Biochemist: The target is an NlpC/P60 family protein from Enterobacterales, and the binder is a helical minibinder of 63 residues.

The target sequence is: MTTDEFTDRMVGVPWVNRACSFTACDCWGLVTLYYRHVVGAEIHHDSGYESDSDFMTCYQNEVDFWKREEHPVSGGIFVAYDGSVPVHVGVVLGGMVLHSRGDNGHVRLDRLLTIQRIYSKVEFMTYAGN

The starting binder is: MTVEDKIDEVLREATGETAESVFKRLLFSLADDLPEIFALPDAELDALLKAAREEVERRMRAQ

This is the structural model for those sequences.
């Protein structure tokens, strides 16, 4: 799929914790789907993904497979923080981000600058795994 | 529409949510409908968001 085709299909899809499908996904699920269907790569996720209870546990299991970047990179990810706590992730697409946000939410396409104003801190990463 | 209109909107749907959760829903709703506020200078945006957070918290405490 192209980035535009994936975005058009995914915007509005409901957020469901631990879901990873074209009909429902959480924030890590959306990143997984993007890499699988747009990049053609399977990103690392351990066998406990479906059993994990919260975002922090998923973050800790996955973060070592990603390389920090000083600047946003299209096709990379952002990690959003509340204070010092990582709470959210999504795909960077130029000046926009594609992300599945909880709180009875859905997949959104937002301006990166808006995300940087909503959260305490935003970091950028590119996939460094196999 | 106004920031107060959006506050009214998110509070009508607040069932079992924390004030922090409601406030984040408010911010994303503002990004959809009033995106120009995020182009304000930092001090003005911070003051607006602080006032909005306080109002959400006040209304949630009131019921």
């Amino acid at each position: 799929m192209t980035t535009d085709e994936f975005t058009d299909r995914m915007v509005g899809v409901p957020w469901v914790n631990r879901a990873c499908s074209f009909t429902a996904c959480d924030c890590w699920g959306l990143v997984t789907l993007y890499y699988r269907h747009v990049v053609g790569a399977e990103i690392h996720h351990d066998s406990g993904y479906e059993s994990d209870s919260d975002f922090m546990t998923c973050y800790q299991n996955e973060v070592d497979f990603w390389k920090r970047e000083e600047h946003p990179v299209s096709g990379g990810i952002f990690v959003a923080y509340d204070g010092s706590v990582p709470v959210h992730v999504g795909v960077v697409l130029g000046g926009m981000v594609l992300h599945s946000r909880g709180d009875n939410g859905h997949v959104r396409l937002d301006r990166l600058l808006t995300i940087q104003r909503i959260y305490s801190k935003v970091e950028f990463m590119t996939y460094a795994g196999n | 529409m106004t920031v107060e209109d959006k506050i009214d909107e998110v509070l009508r749907e607040a069932t079992g949510e924390t004030a922090e959760s409601v406030f984040k829903r408010l911010l994303f709703s503002l990004a959809d409908d009033l995106p120009e506020i995020f182009a304000l200078p930092d001090a003005e945006l911070d003051a607006l968001l602080k006032a909005a957070r306080e109002e959400v918290e006040r209304r949630m405490r009131a019921q």

What is the site like?

Structural biologist: It combines a helical stretch of the target, carrying T114, I115, R117 and I118, with the loop residue Y119 and strand residues including D82, H99, R101, R108 and D110. The binder faces it with helices 2, 3 and 4 and a connecting loop. All structures and binding outcomes here are computed rather than measured.

Biochemist: What is your verdict on A39G in the starting binder?

Structural biologist: Favourable; predicted binding goes up. A39, in binder helix 3, has no stable contact with the target, and glycine only grazes target R117. That explains little, though losing the methyl group may let the nearby backbone settle against the arginine. This becomes the working design.

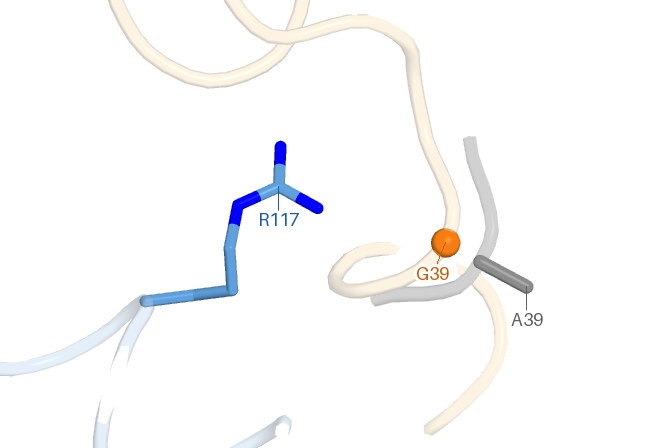
A39G beside target R117, with the old side chain in gray, the new one in orange and the target residue in blue. In every panel, a dashed line is a polar contact in that particular model; the text counts only contacts that most of the models share.

Biochemist: After L45A, does the binder attach better than before?

Structural biologist: No, it is predicted to attach less well. L45, in binder helix 4, rests against target R117. Alanine still reaches it, but probably covers less of the arginine's long hydrocarbon stem. Leucine stays.

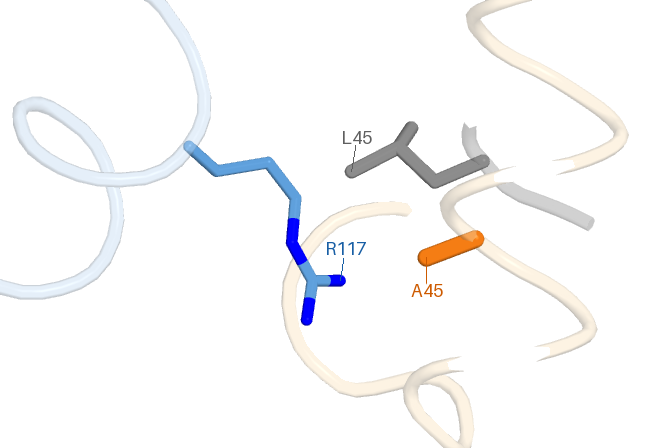
L45A beside target R117.

Biochemist: Does E20H/F28L/L45D bind more tightly or more loosely than the working design?

Structural biologist: Far more loosely, by prediction. In binder helix 2, E20 lies near the like-charged target D82, and F28 nestles among target H99, R101, R108, I115 and I118. The new design cannot be placed reliably, so its contacts are unknown. Losing the aromatic ring or putting a charge in place of binder L45 could each be costly, but their effects cannot be separated. None of these mutations is kept.

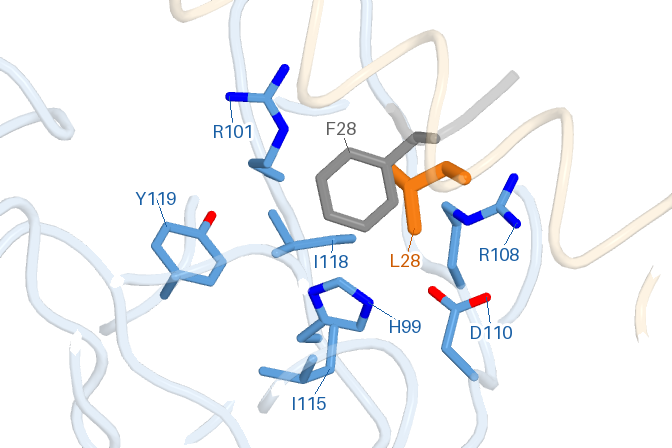
F28L with target H99, R101, R108, D110, I115, I118 and Y119.

Biochemist: True or false: L49K would impair recognition of the target.

Structural biologist: False; modelled recognition improves greatly. L49, in binder helix 4, only brushes target R117, whereas lysine donates a hydrogen bond to that residue's backbone. Its long, flexible side chain seems to turn a marginal contact into a specific one. L49K joins A39G in the working design.

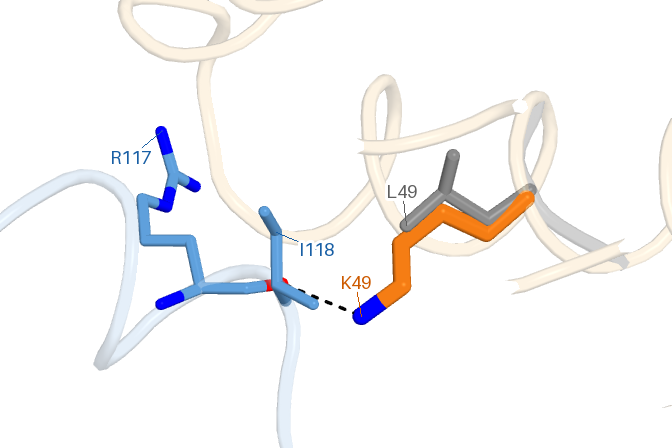
L49K with target R117 and I118.

Biochemist: Does S21D leave binding better or worse?

Structural biologist: Far worse, in the prediction. S21, in binder helix 2, makes glancing contact with target D103. Aspartate finds no lasting partner, and the binder sits differently on the target. Repulsion between the carboxylates is a plausible cause. Serine stays.

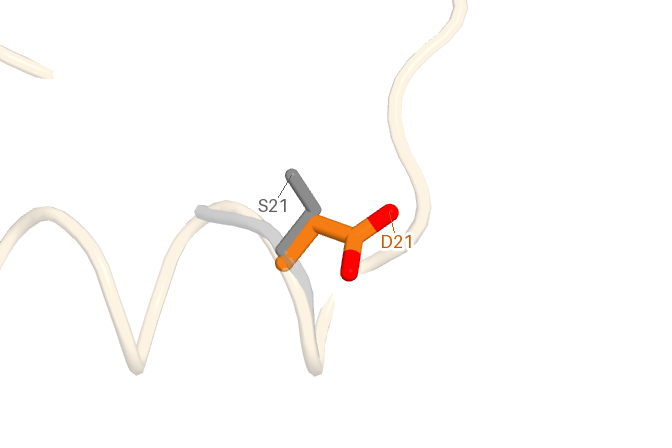
S21D, with the old binder laid onto the new pose and no target residue close enough to draw.

Biochemist: How would you judge F28Q?

Structural biologist: Very unfavourable; predicted binding falls steeply. The binder's phenylalanine lies against target H99, R101, R108, I115, I118 and Y119, and with glutamine no dependable arrangement emerges. A flat, nonpolar ring suits isoleucines, other rings and arginine side chains, and a polar amide probably cannot fill that role. F28 stays.

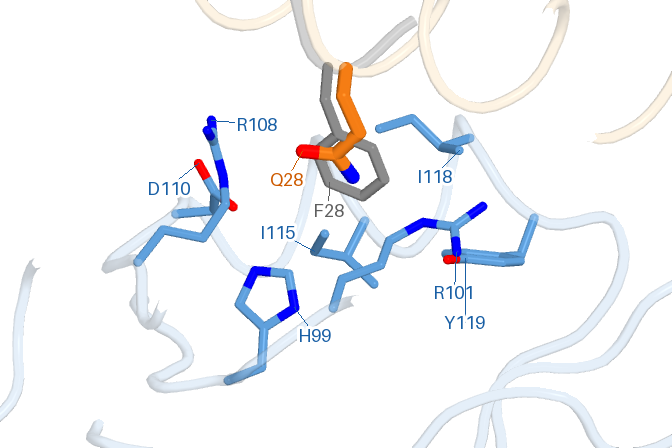
F28Q with target H99, R101, R108, D110, I115, I118 and Y119.

Biochemist: Does the binder attach better after K24V?

Structural biologist: No, it is expected to attach about as before. K24, in binder helix 2, forms a salt bridge with target D82 and leans on I118 and Y119. Valine trades these for contact with target R101, while binder E13 and E17 gain hydrogen bonds to target N104. Either the salt bridge adds little or the new contacts compensate. The working design is unchanged.

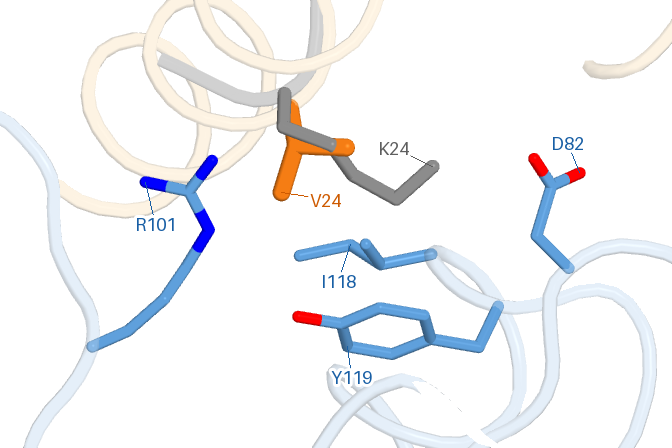
K24V with target D82, R101, I118 and Y119.

Biochemist: Is F28Y/D32H/L45F a tighter or looser binder?

Structural biologist: Looser, as modelled. Binder Y28 keeps the ring's neighbours and hydrogen-bonds to target Y119, and binder F45 still lies against target R117. However, D32, in binder helix 2, has a salt bridge with target R108, and histidine holds no contact in its place. That loss may be responsible, as may crowding by the tyrosine hydroxyl; this design isolates neither. It is set aside.

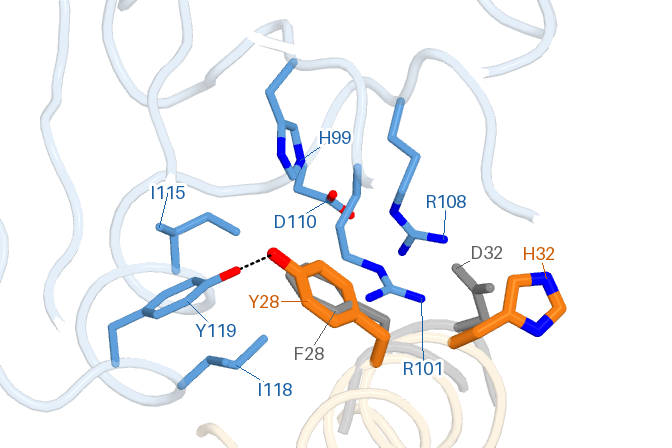
F28Y/D32H with target H99, R101, R108, D110, I115, I118 and Y119.

Biochemist: True or false: L27A/F28A/L45W would impair recognition.

Structural biologist: True; predicted recognition is severely impaired. L27, in binder helix 2, normally touches target I118 next to the binder's F28 ring. The alanines strip away much of this nonpolar surface, while tryptophan adds bulk where the binder meets target R117. No trustworthy placement results, so the blame cannot be divided. Nothing carries forward.

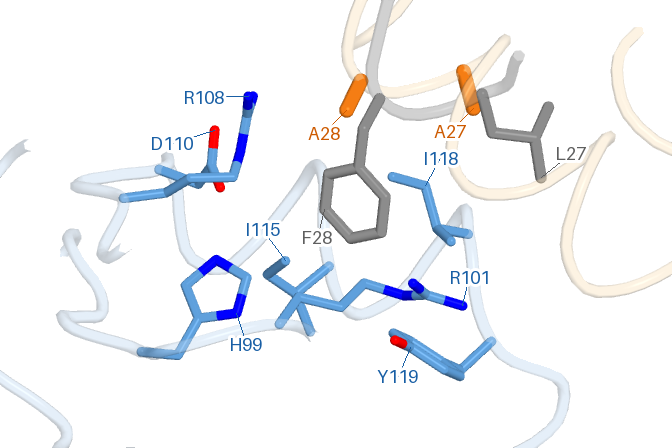
L27A/F28A, laid onto the earlier design's pose, with target H99, R101, R108, D110, I115, I118 and Y119.

Biochemist: Is binding better or worse with L11V/K24M/V56I?

Structural biologist: Better, by prediction. Binder M24 gives up lysine's salt bridge with target D82 but stays against Y119, and a flexible, sulfur-containing side chain generally suits an aromatic ring. Binder positions 11, in helix 1, and 56, in helix 4, have no consistent target contact before or after. They could still affect how the helices fit together, so methionine cannot take sole credit. All three mutations enter the working design.

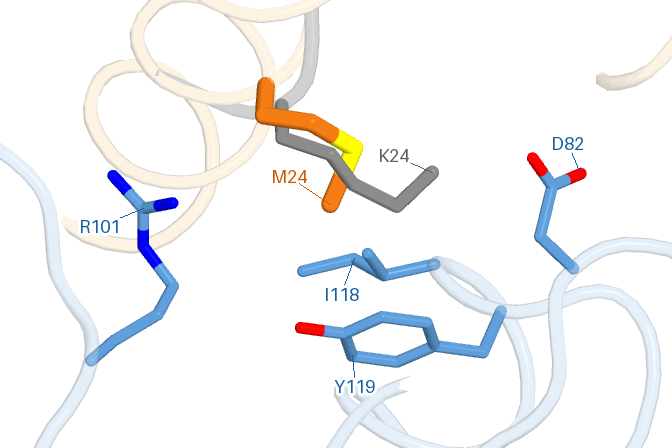
K24M with target D82, R101, I118 and Y119.

Biochemist: What verdict does M24E get?

Structural biologist: Unfavourable; computed binding goes down. Glutamate keeps the contact with target Y119, adds a hydrogen bond to it and forms a salt bridge with target R101, so the contacts alone do not explain the drop. Perhaps taking a carboxylate out of water, near target D82, costs more than those bonds repay. Methionine stays.

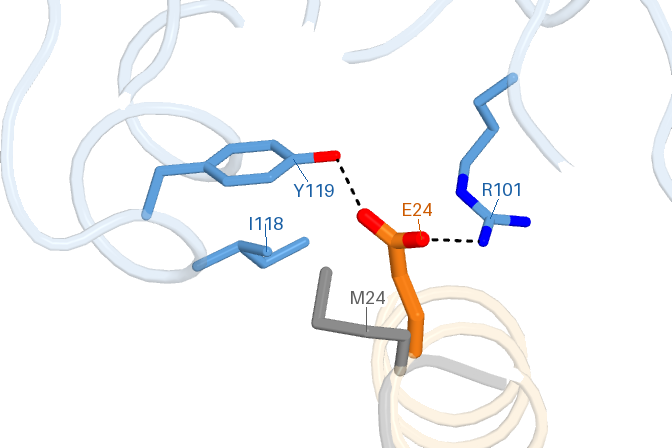
M24E with target R101, I118 and Y119.

Biochemist: Does L45F on its own make the binder attach better?

Structural biologist: No, predicted attachment is about as before. Phenylalanine lies along target R117 as leucine does, and binder M24 picks up contact with target I118. Either nonpolar side chain apparently covers the arginine adequately. The working design keeps leucine.

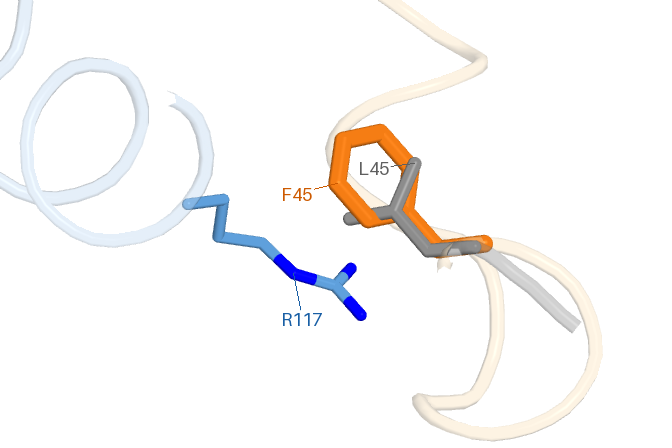
L45F beside target R117.

Biochemist: Does L45Q bind more tightly or more loosely?

Structural biologist: Much more loosely, in the model. Glutamine still rests on target R117 and even hydrogen-bonds to it, but the backbone hydrogen bond between binder loop residue L40 and R117 disappears. Glutamine may draw the arginine out of its earlier arrangement. Together with alanine and phenylalanine, this suggests that position 45 needs both size and nonpolar character. Leucine stays.

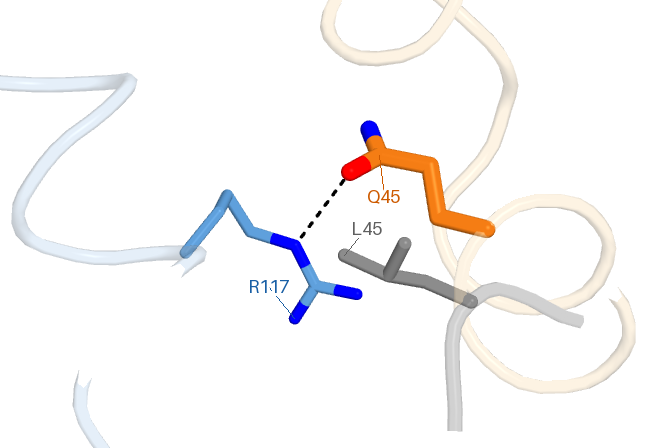
L45Q beside target R117.

Biochemist: True or false: D32W would impair recognition.

Structural biologist: True; modelled recognition suffers greatly. Binder D32 pairs with target R108, despite lying near the like-charged target D110. Tryptophan loses that salt bridge and merely skims R108. The charge pair seems to outweigh the nearby repulsion, although tryptophan's bulk may also hurt. Aspartate stays.

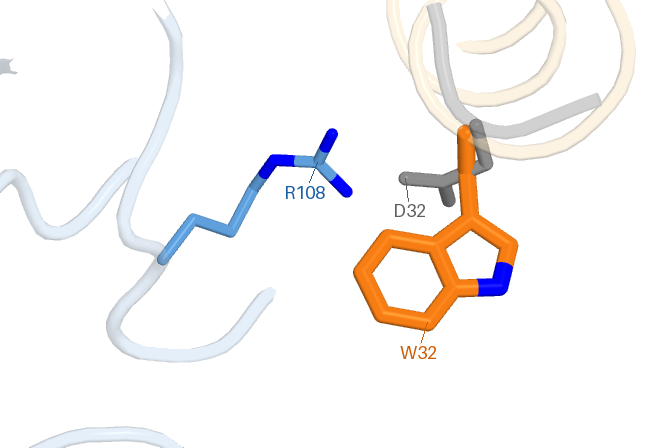
D32W beside target R108.

Biochemist: Does L27Q leave binding better or worse?

Structural biologist: Neither; predicted binding looks about equal. Glutamine sits against target I118 as leucine does, and binder M24 now reaches I118 too. Glutamine's methylene groups may supply enough contact while its amide remains in water. The mutation is not adopted.

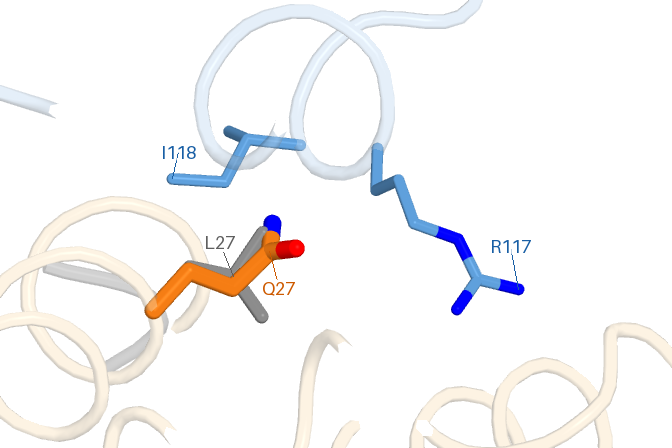
L27Q with target R117 and I118.

Biochemist: What is the verdict on F28W?

Structural biologist: Strongly unfavourable; computed binding drops a long way. Tryptophan keeps most of phenylalanine's neighbours, but loses target D110, which also ceases to lie close to binder D32. Such modest changes do not account for so large a fall. The bigger ring may fit poorly and nudge helix 2 outward. F28 stays.

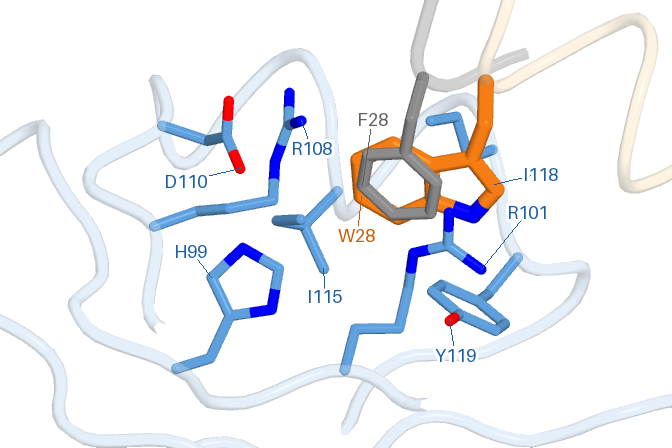
F28W with target H99, R101, R108, D110, I115, I118 and Y119.

Biochemist: After F28I/A31T/L40M, does the binder attach better?

Structural biologist: No, it is predicted to attach far less well. The binder shifts, and its I28 reaches only target T114 and I118. In helix 2, binder A31 has light contact with target R108 and T114, whereas threonine hydrogen-bonds to target T114 and makes a backbone hydrogen bond with R111. Binder M40 retains the backbone bond to target R117, but binder F38 loses its own, and binder D32 loses its salt bridge with target R108. Losing the ring is a likely contributor, given the other results at position 28, though it is not isolated here. These mutations are dropped.

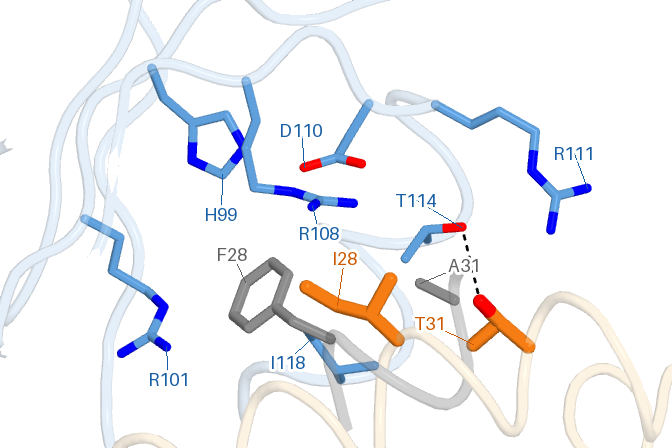
F28I/A31T with target H99, R101, R108, D110, R111, T114 and I118.

Biochemist: Which design comes out best overall?

Structural biologist: The one carrying L11V/K24M/A39G/L49K/V56I. It is predicted to bind far better than the starting binder, and its interface is modelled with confidence.

Its sequence is: MTVEDKIDEVVREATGETAESVFMRLLFSLADDLPEIFGLPDAELDALKKAAREEIERRMRAQ

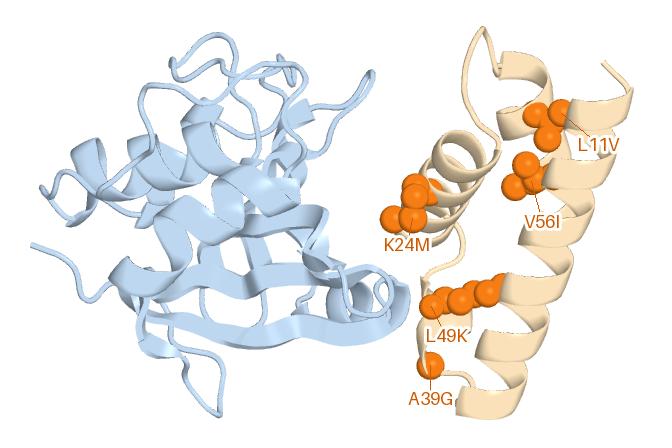
The whole final complex, with the target in pale blue, the binder in pale orange and the side chains that differ from the start as orange spheres.

Biochemist: What does this target want from a binder?

Structural biologist: The predictions favour phenylalanine at binder position 28, seated among target H99, R101, R108, D110, I115, I118 and Y119, with aspartate at 32 to pair with target R108. They also favour surrounding target R117: backbone hydrogen bonds from binder F38 and L40, a salt bridge from D42, a sizeable nonpolar side chain such as leucine or phenylalanine at 45, and lysine at 49 to reach the arginine's backbone. Glycine is preferred to alanine at 39. Binder positions 24 and 27 are more forgiving: methionine at 24 belongs to the best combination, and 27 accepts leucine or glutamine.

The predictions argue against replacing binder F28, even with a larger ring, giving up the acid at 32, making 45 small or polar, or placing an acid at 21 or 24. An added hydrogen bond or salt bridge is not enough to justify a mutation here; at 24 and 45, the nonpolar residue is favoured over the polar replacement that makes such bonds.